The target is the bacterial cell division protein ZapA.

Target sequence: MEFSGLENITKITILGHDYLIKSDETSDQVQEVANFLNSRFEEINESAKGLSERKTAILAAFHIANDYFQLRREQRDFLAEYSRRSETLINQIDSVLGSVVPRNERVQDSG

Starting binder sequence: MDPKSILKIAIAIVKAIISDDDDDDDDDDDDDYIEKLEKAIDLADDNPDEAIKQLKKIVEIIIKS

Backbone model:
């Protein structure tokens, strides 16, 4: 009913103006992003006074995009660190195996 | 909500704001900036370092204007 398949239409308010937004996300999600954008607009207006509403909106989108790109970079770096930690653990295990043959695999039988 | 979905919604909102008729037929700087942003987003899946570099350059231009 409120959600109509692939496209949902949500009314939001940005800087005192109303907009209708088409999205495949729910109205609650669209409203959350609108609230986030309003907060970014306030920050930009404090930092760079005299910008038009259009420039402020564009910079807010760029700030959000920058956060996304930083997250992607952090995800990449996390995977690289995880791989290094896993390899370090494997190497520590291999070092122990290379100096002594572990008995737990070769002698475990009731006998 | 995943961060890419947040960004997509944010871009849709910003497009609605700037689609208030940019008054002429020349490539408006505003539309050009959004096009460049969308291209950077396409890069970010595989190359976030380059996407960040492109974004910072455009932001500096916007702030100077």
């Amino acid at each position: 009913m409120e959600f109509s398949g692939l496209e949902n239409i949500t009314k939001i308010t940005i800087l005192g103006h109303d907009y209708l937004i088409k999205s495949d996300e729910t109205s609650d999600q669209v409203q959350e992003v609108a609230n986030f954008l309003n907060s970014r607009f306030e920050e930009i207006n404090e930092s760079a006074k005299g910008l038009s509403e259009r420039k402020t909106a564009i910079l807010a989108a760029f700030h959000i995009a920058n956060d996304y790109f930083q997250l992607r970079r952090e995800q990449r770096d996390f995977l690289a660190e995880y791989s290094r930690r896993s390899e370090t653990l494997i190497n520590q295990i291999d070092s122990v195996l290379g100096s002594v043959v572990p008995r737990n695999e070769r002698v475990q039988d009731s006998g | 909500m995943d961060p890419k979905s947040i960004l997509k919604i944010a871009i849709a909102i910003v497009k609605a704001i700037i689609s208030d008729d940019d008054d002429d037929d020349d490539d408006d700087d505003d539309d050009d900036y959004i096009e460049k942003l969308e291209k950077a987003i396409d890069l970010a899946d595989d190359n976030p370092d380059e996407a960040i570099k492109q974004l910072k350059k455009i932001v500096e231009i916007i702030i100077k204007s």

All structures and outcomes described here are computed rather than measured, and real binding may differ.

## Trial 1: A51V and I58R

With A51V and I58R, the binder is predicted to bind worse than the starting design. Both positions lie in helix 3 and keep their partners, V51 against target F69 and R58 against target F62. The contacts do not explain the decline, though extra bulk or a charge beside these aromatic rings may be unfavorable. The starting sequence remains the working design.

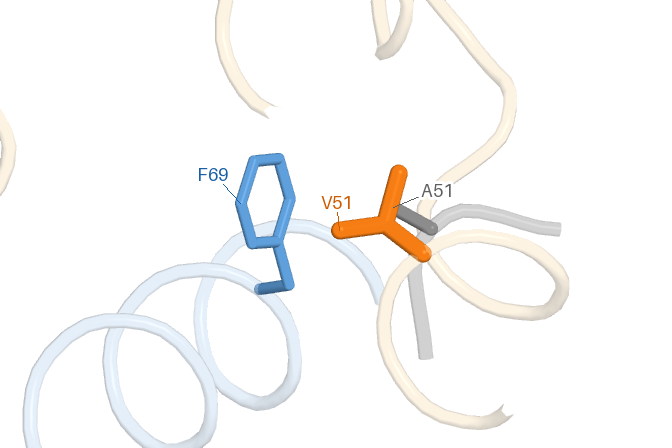
A51V beside target F69, with the old side chain in gray, the new one in orange and target residues in blue. Each close-up shows one of several predicted models, with close polar atoms joined by dashes; the description keeps to bonds found in a majority of the models.

## Trial 2: P48W and I52T

Together, P48W and I52T are expected to reduce affinity sharply. In helix 3, P48 rests against target R72, R73 and R76, whereas tryptophan meets F69 and R72. The smaller, polar T52 gives up target F69, Q70 and R73 and only grazes N66. Both changes thus withdraw packing from target R73, a plausible cause, and neither is kept.

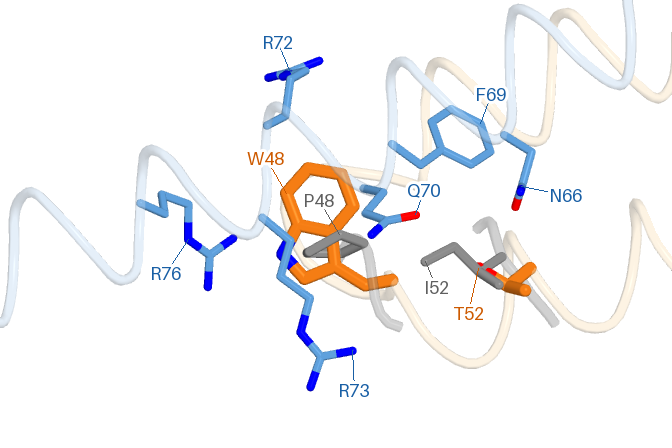
P48W and I52T with target N66, F69, Q70, R72, R73 and R76.

## Trial 3: I41F and A44N

The helix 2 changes I41F and A44N leave predicted binding about the same. F41 reaches target Y68 as well as F69, but N44 hardly meets F69, and binder A40 loses contact with that ring. The gains and losses may cancel. The working design stays as it is.

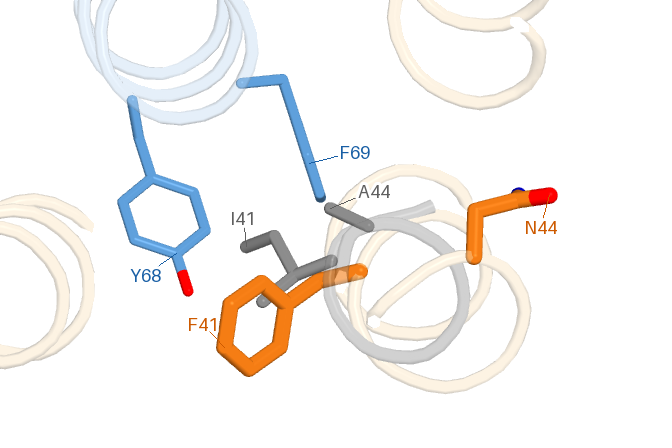
I41F and A44N near target Y68 and F69.

## Trial 4: D49E and A51V

Combining D49E and A51V in helix 3 gives a poorer predicted binder. Glutamate preserves the negative charge but is longer, and it touches target R73 without forming aspartate's salt bridge. V51 still meets target F69. The lost bridge may matter, but A51V has now appeared in two setbacks, each separating binder A40 from target F69. Both changes are dropped.

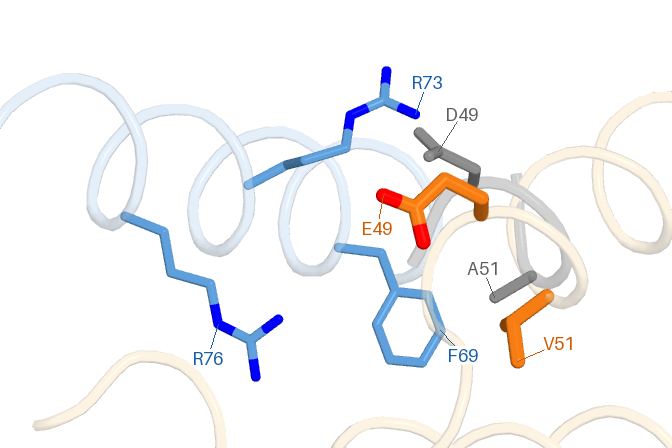
D49E and A51V with target F69, R73 and R76.

## Trial 5: A12Q and I34M

With A12Q and I34M, the binder is predicted to bind more tightly. In helix 1, A12 only brushes target I21, while the longer, polar glutamine forms a hydrogen bond to the backbone of target K22, in a strand. M34 in helix 2 maintains packing against target I58, and binder D21 gains a salt bridge to target R54. The new polar contacts may explain the gain, although neither change is tested alone. Both enter the working design.

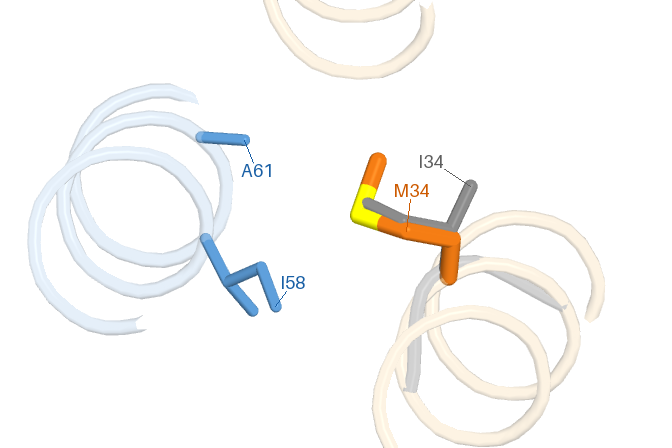
I34M beside target I58 and A61.

## Trial 6: S5Y and D49W

The pair S5Y and D49W makes a far poorer predicted binder than the new working design. Beforehand, S5 in helix 1 lightly touches target E25, and D49 pairs with target R73. Neither aromatic replacement can be placed reliably, so there are no new contacts to interpret. Tryptophan cannot supply the salt bridge, which may contribute. The pair is discarded.

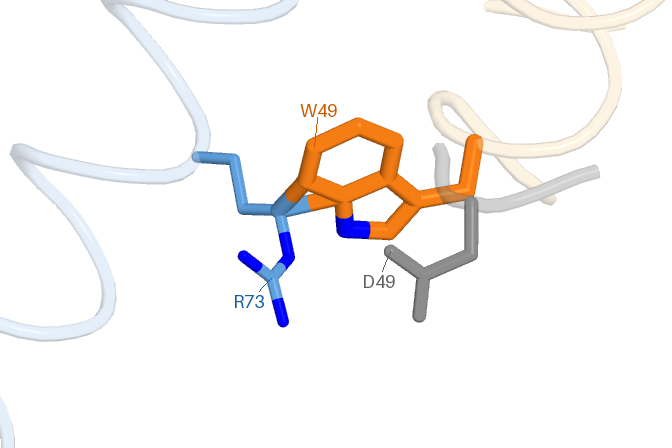
D49W with target R73.

## Trial 7: A44F and I62V

Introducing A44F and I62V is expected to reduce affinity. F44 extends beyond target F69 to R72 and R73, while binder P48 loses both arginines, suggesting competition for the same surface. In helix 3, the shorter V62 retains target K55 and L59 but no longer reaches F62. Either loss could matter, and neither change is retained.

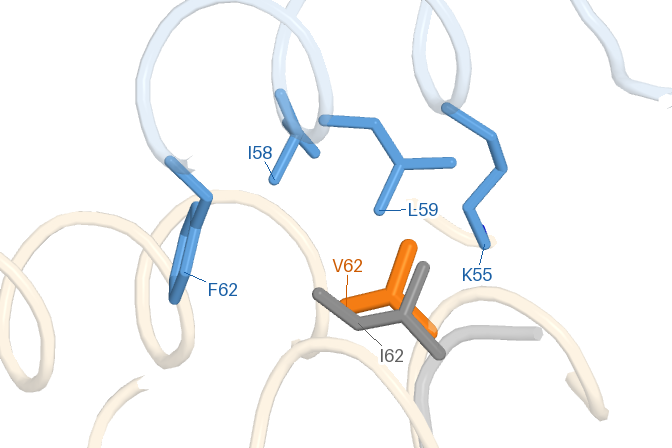
I62V among target K55, I58, L59 and F62.

## Trial 8: K4V and D30K

The variant carrying K4V and D30K is predicted to bind much more weakly. D30 in helix 2 forms salt bridges with target R54 and K55; lysine reverses its charge and finds no stable partner. The binder shifts on the target, and position 4 in helix 1 moves from target Y68 to F69. Repulsion from the basic patch is a likely contributor. The working design is unchanged.

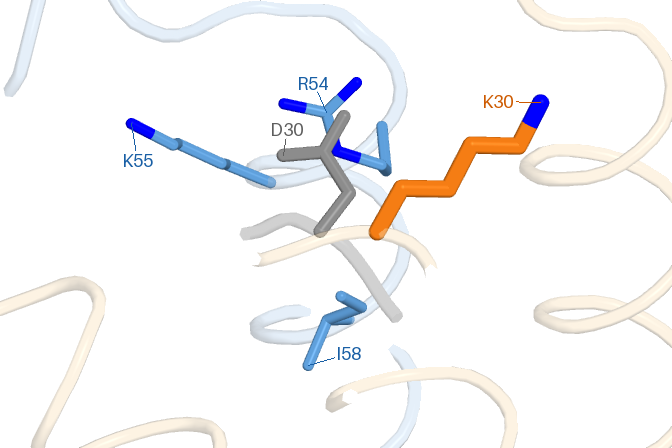
D30K with target R54, K55 and I58.

## Trial 9: K4F and L37M

K4F and L37M yield a poorer predicted binder. F4 lies against target Y68, as lysine does, and M37 in helix 2 adds target A65 to leucine's partners, A61 and F62. Elsewhere, binder V14 loses target L37, and binder I62 loses target F62. A local gain may therefore come at the expense of neighboring packing. Both changes are set aside.

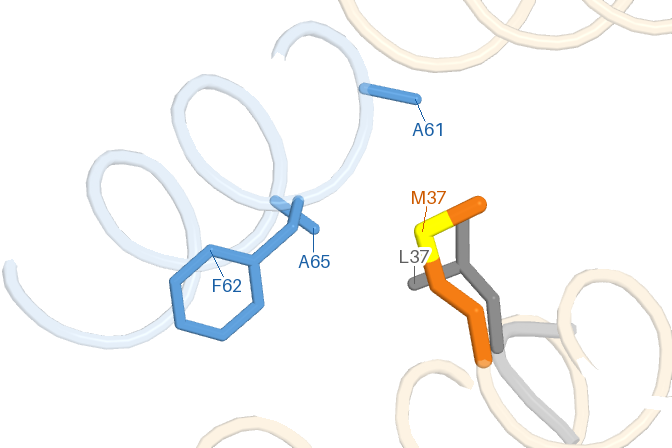
L37M beside target A61, F62 and A65.

## Trial 10: P3L and V59Y

With P3L and V59Y, expected affinity is essentially unchanged. In helix 1, L3 keeps target Y68 but exchanges L71 for D67. In helix 3, Y59 keeps target L59 but loses F62. These positions appear to tolerate some rearrangement, at least in combination, but the pair is not adopted.

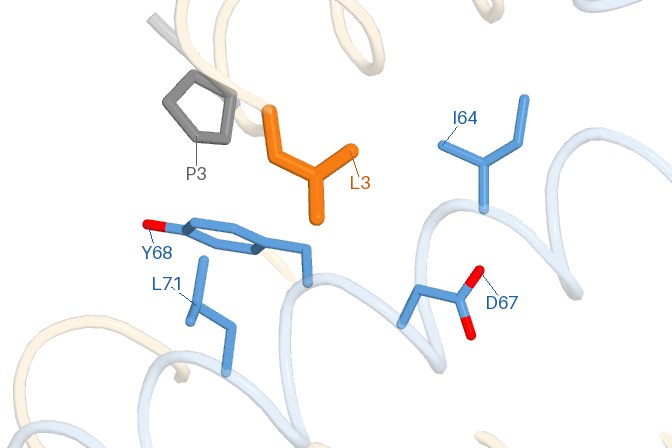
P3L near target I64, D67, Y68 and L71.

## Trial 11: I13V and A40V

A binder with I13V and A40V is predicted to bind about as well as the working design. V13 in helix 1 loses target A34 but remains against I12, I14, I21 and L37. V40 in helix 2 preserves alanine's contact with target F69. Most hydrophobic packing survives, which probably accounts for the tolerance. Neither change is carried forward.

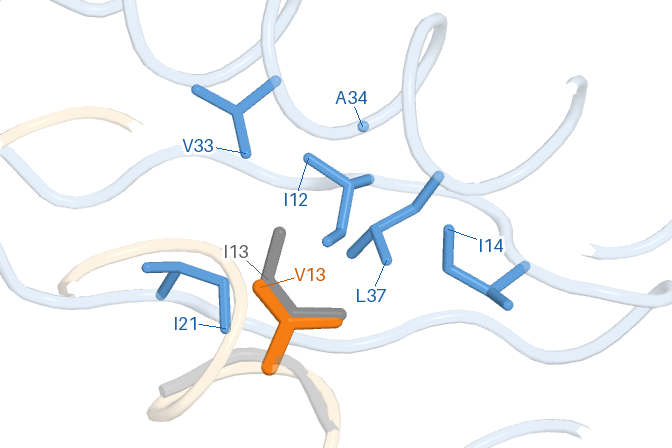
I13V among target I12, I14, I21, V33, A34 and L37.

## Trial 12: D21N and L37Y

D21N and L37Y are expected to reduce affinity greatly. In the loop after helix 1, neutral N21 touches target R54 without a salt bridge. Y37 keeps target F62 but trades A61 for I58, forming a hydrogen bond to its backbone. Farther away, binder P3 and K4 lose target L71 and Y68, respectively. The bulky tyrosine may disturb the overall fit despite its new bond, and the pair is rejected.

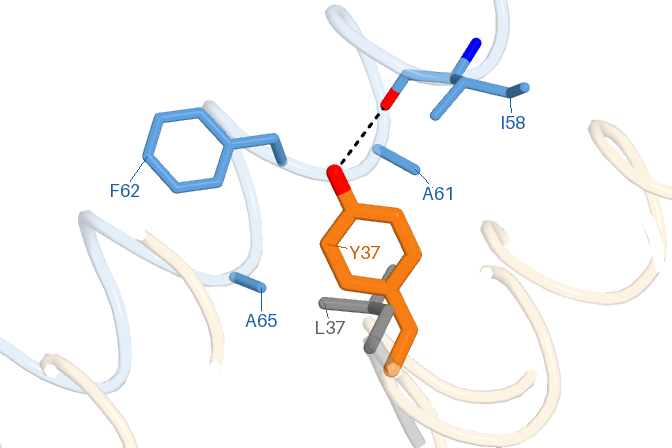
L37Y with target I58, A61, F62 and A65.

## Trial 13: P3V and A44Y

After the changes P3V and A44Y, the binder is predicted to bind worse. V3 preserves contact with target Y68 and L71. Y44 adds hydrogen bonds to the backbone of target F69 and R73, but binder P48 loses target R72 and R73, and binder D21 loses its salt bridge. The same losses accompany A44F, suggesting that a large ring here displaces useful contacts. Neither change is kept.

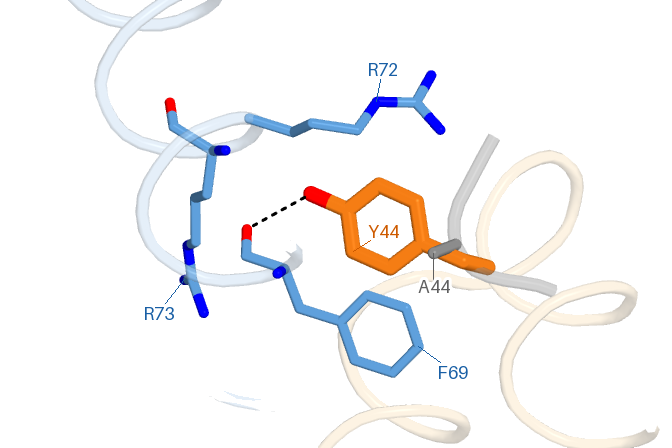
A44Y beside target F69, R72 and R73.

## Trial 14: D27E and P48W

Pairing D27E with P48W produces a much poorer predicted binder. The loop residue E27 makes fuller contact with target R54 than aspartate does, while W48 keeps target R73 but loses R72. Salt bridges from binder D21 to target R54 and from binder D49 to target R73 disappear. A second large decline involving P48W casts suspicion on the tryptophan, without isolating it. The working design stands.

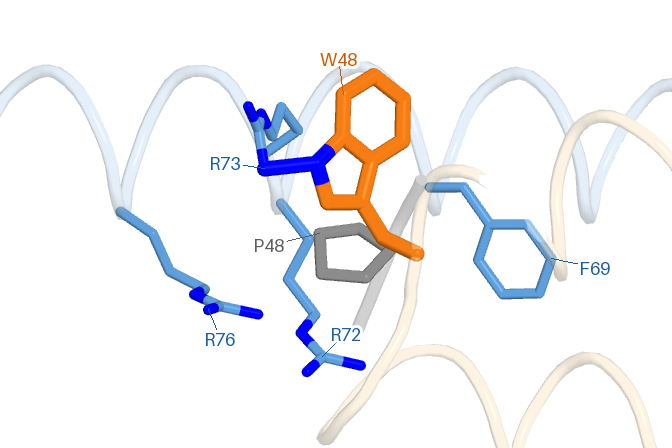
P48W with target F69, R72, R73 and R76.

## Trial 15: K4E and D21W

With K4E and D21W, the binder is predicted to bind more weakly. E4 still touches target Y68. W21 lies against target R54 but cannot pair with its charge, and binder I18 loses its backbone hydrogen bond to that arginine. As in the D21N variant, weaker polar contact with target R54 may contribute. Both changes are dropped.

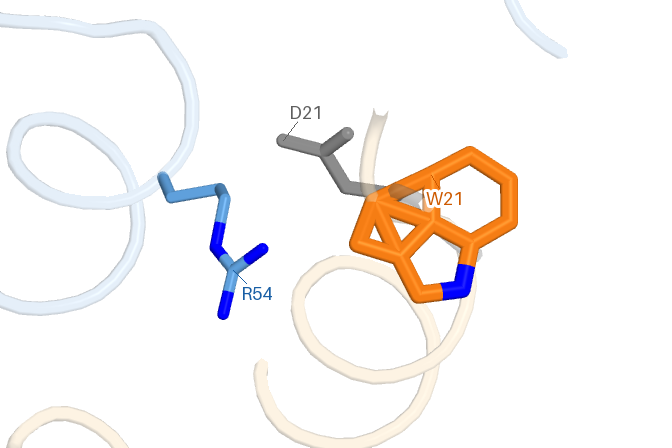
D21W beside target R54.

## Trial 16: I41V and I52L

Together, I41V and I52L are expected to enhance affinity. The smaller V41 maintains contact with target F69. Leucine is the same size as isoleucine but branches farther from the backbone, and L52 adds target N66 and Q70 to the working design's contacts with F69 and R73. A closer fit there is a reasonable explanation, although V41 may also help. Both changes join the working design.

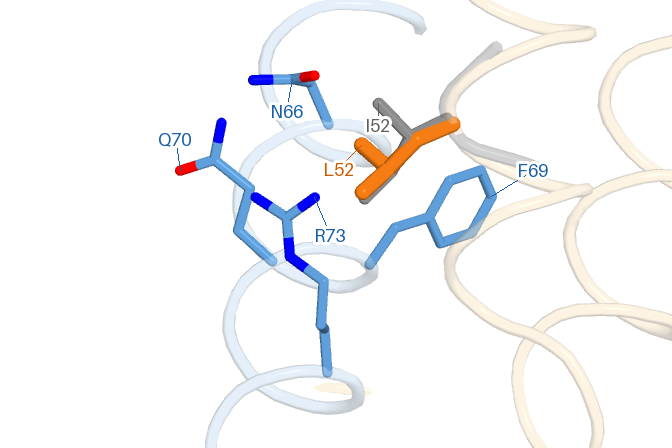
I52L among target N66, F69, Q70 and R73.

## What the predictions favor

The best design overall carries A12Q, I34M, I41V and I52L. It is a far better predicted binder than the starting design, and its interface is modelled with confidence.

Final sequence: MDPKSILKIAIQIVKAIISDDDDDDDDDDDDDYMEKLEKAVDLADDNPDEALKQLKKIVEIIIKS

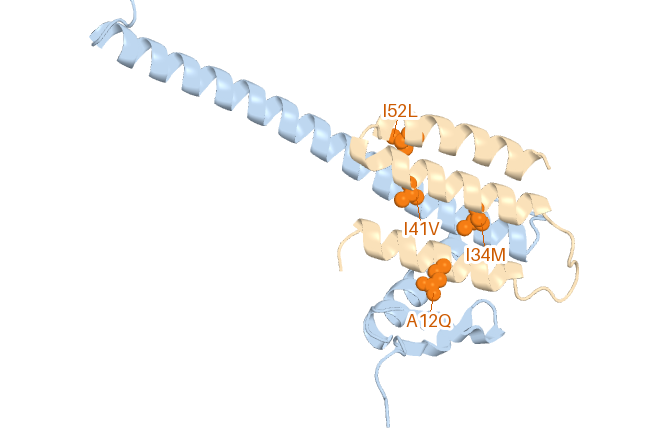
The final complex, with the target in pale blue, the binder in pale orange and side chains that differ from the start as orange spheres.

The predictions favor a broad hydrophobic face with charged partners at its edges. In helix 1, binder I6, L7, I9, I13, V14 and I17 cover nonpolar surfaces on the target's helices and strands. Binder Y33, L37, L55 and I62 gather around target F62, while small side chains at binder positions 40, 44 and 51 adjoin target F69. The favored changes come as pairs: glutamine at 12, reaching a strand backbone, with methionine at 34, and valine at 41 with leucine at 52.

At the edges, the predictions favor aspartates at binder positions 30, 45 and 49, facing target R54, R72 and R73, respectively, and a compact proline at 48. Binder K4 and D21 are also best left in place, although the D21 salt bridge is not present in every model.

Because every trial alters two positions, individual causes remain inferences. Even so, the predictions argue against large aromatic side chains at binder positions 37, 44 and 48, valine at 51, and removing or reversing the negative charges that face the target's arginines.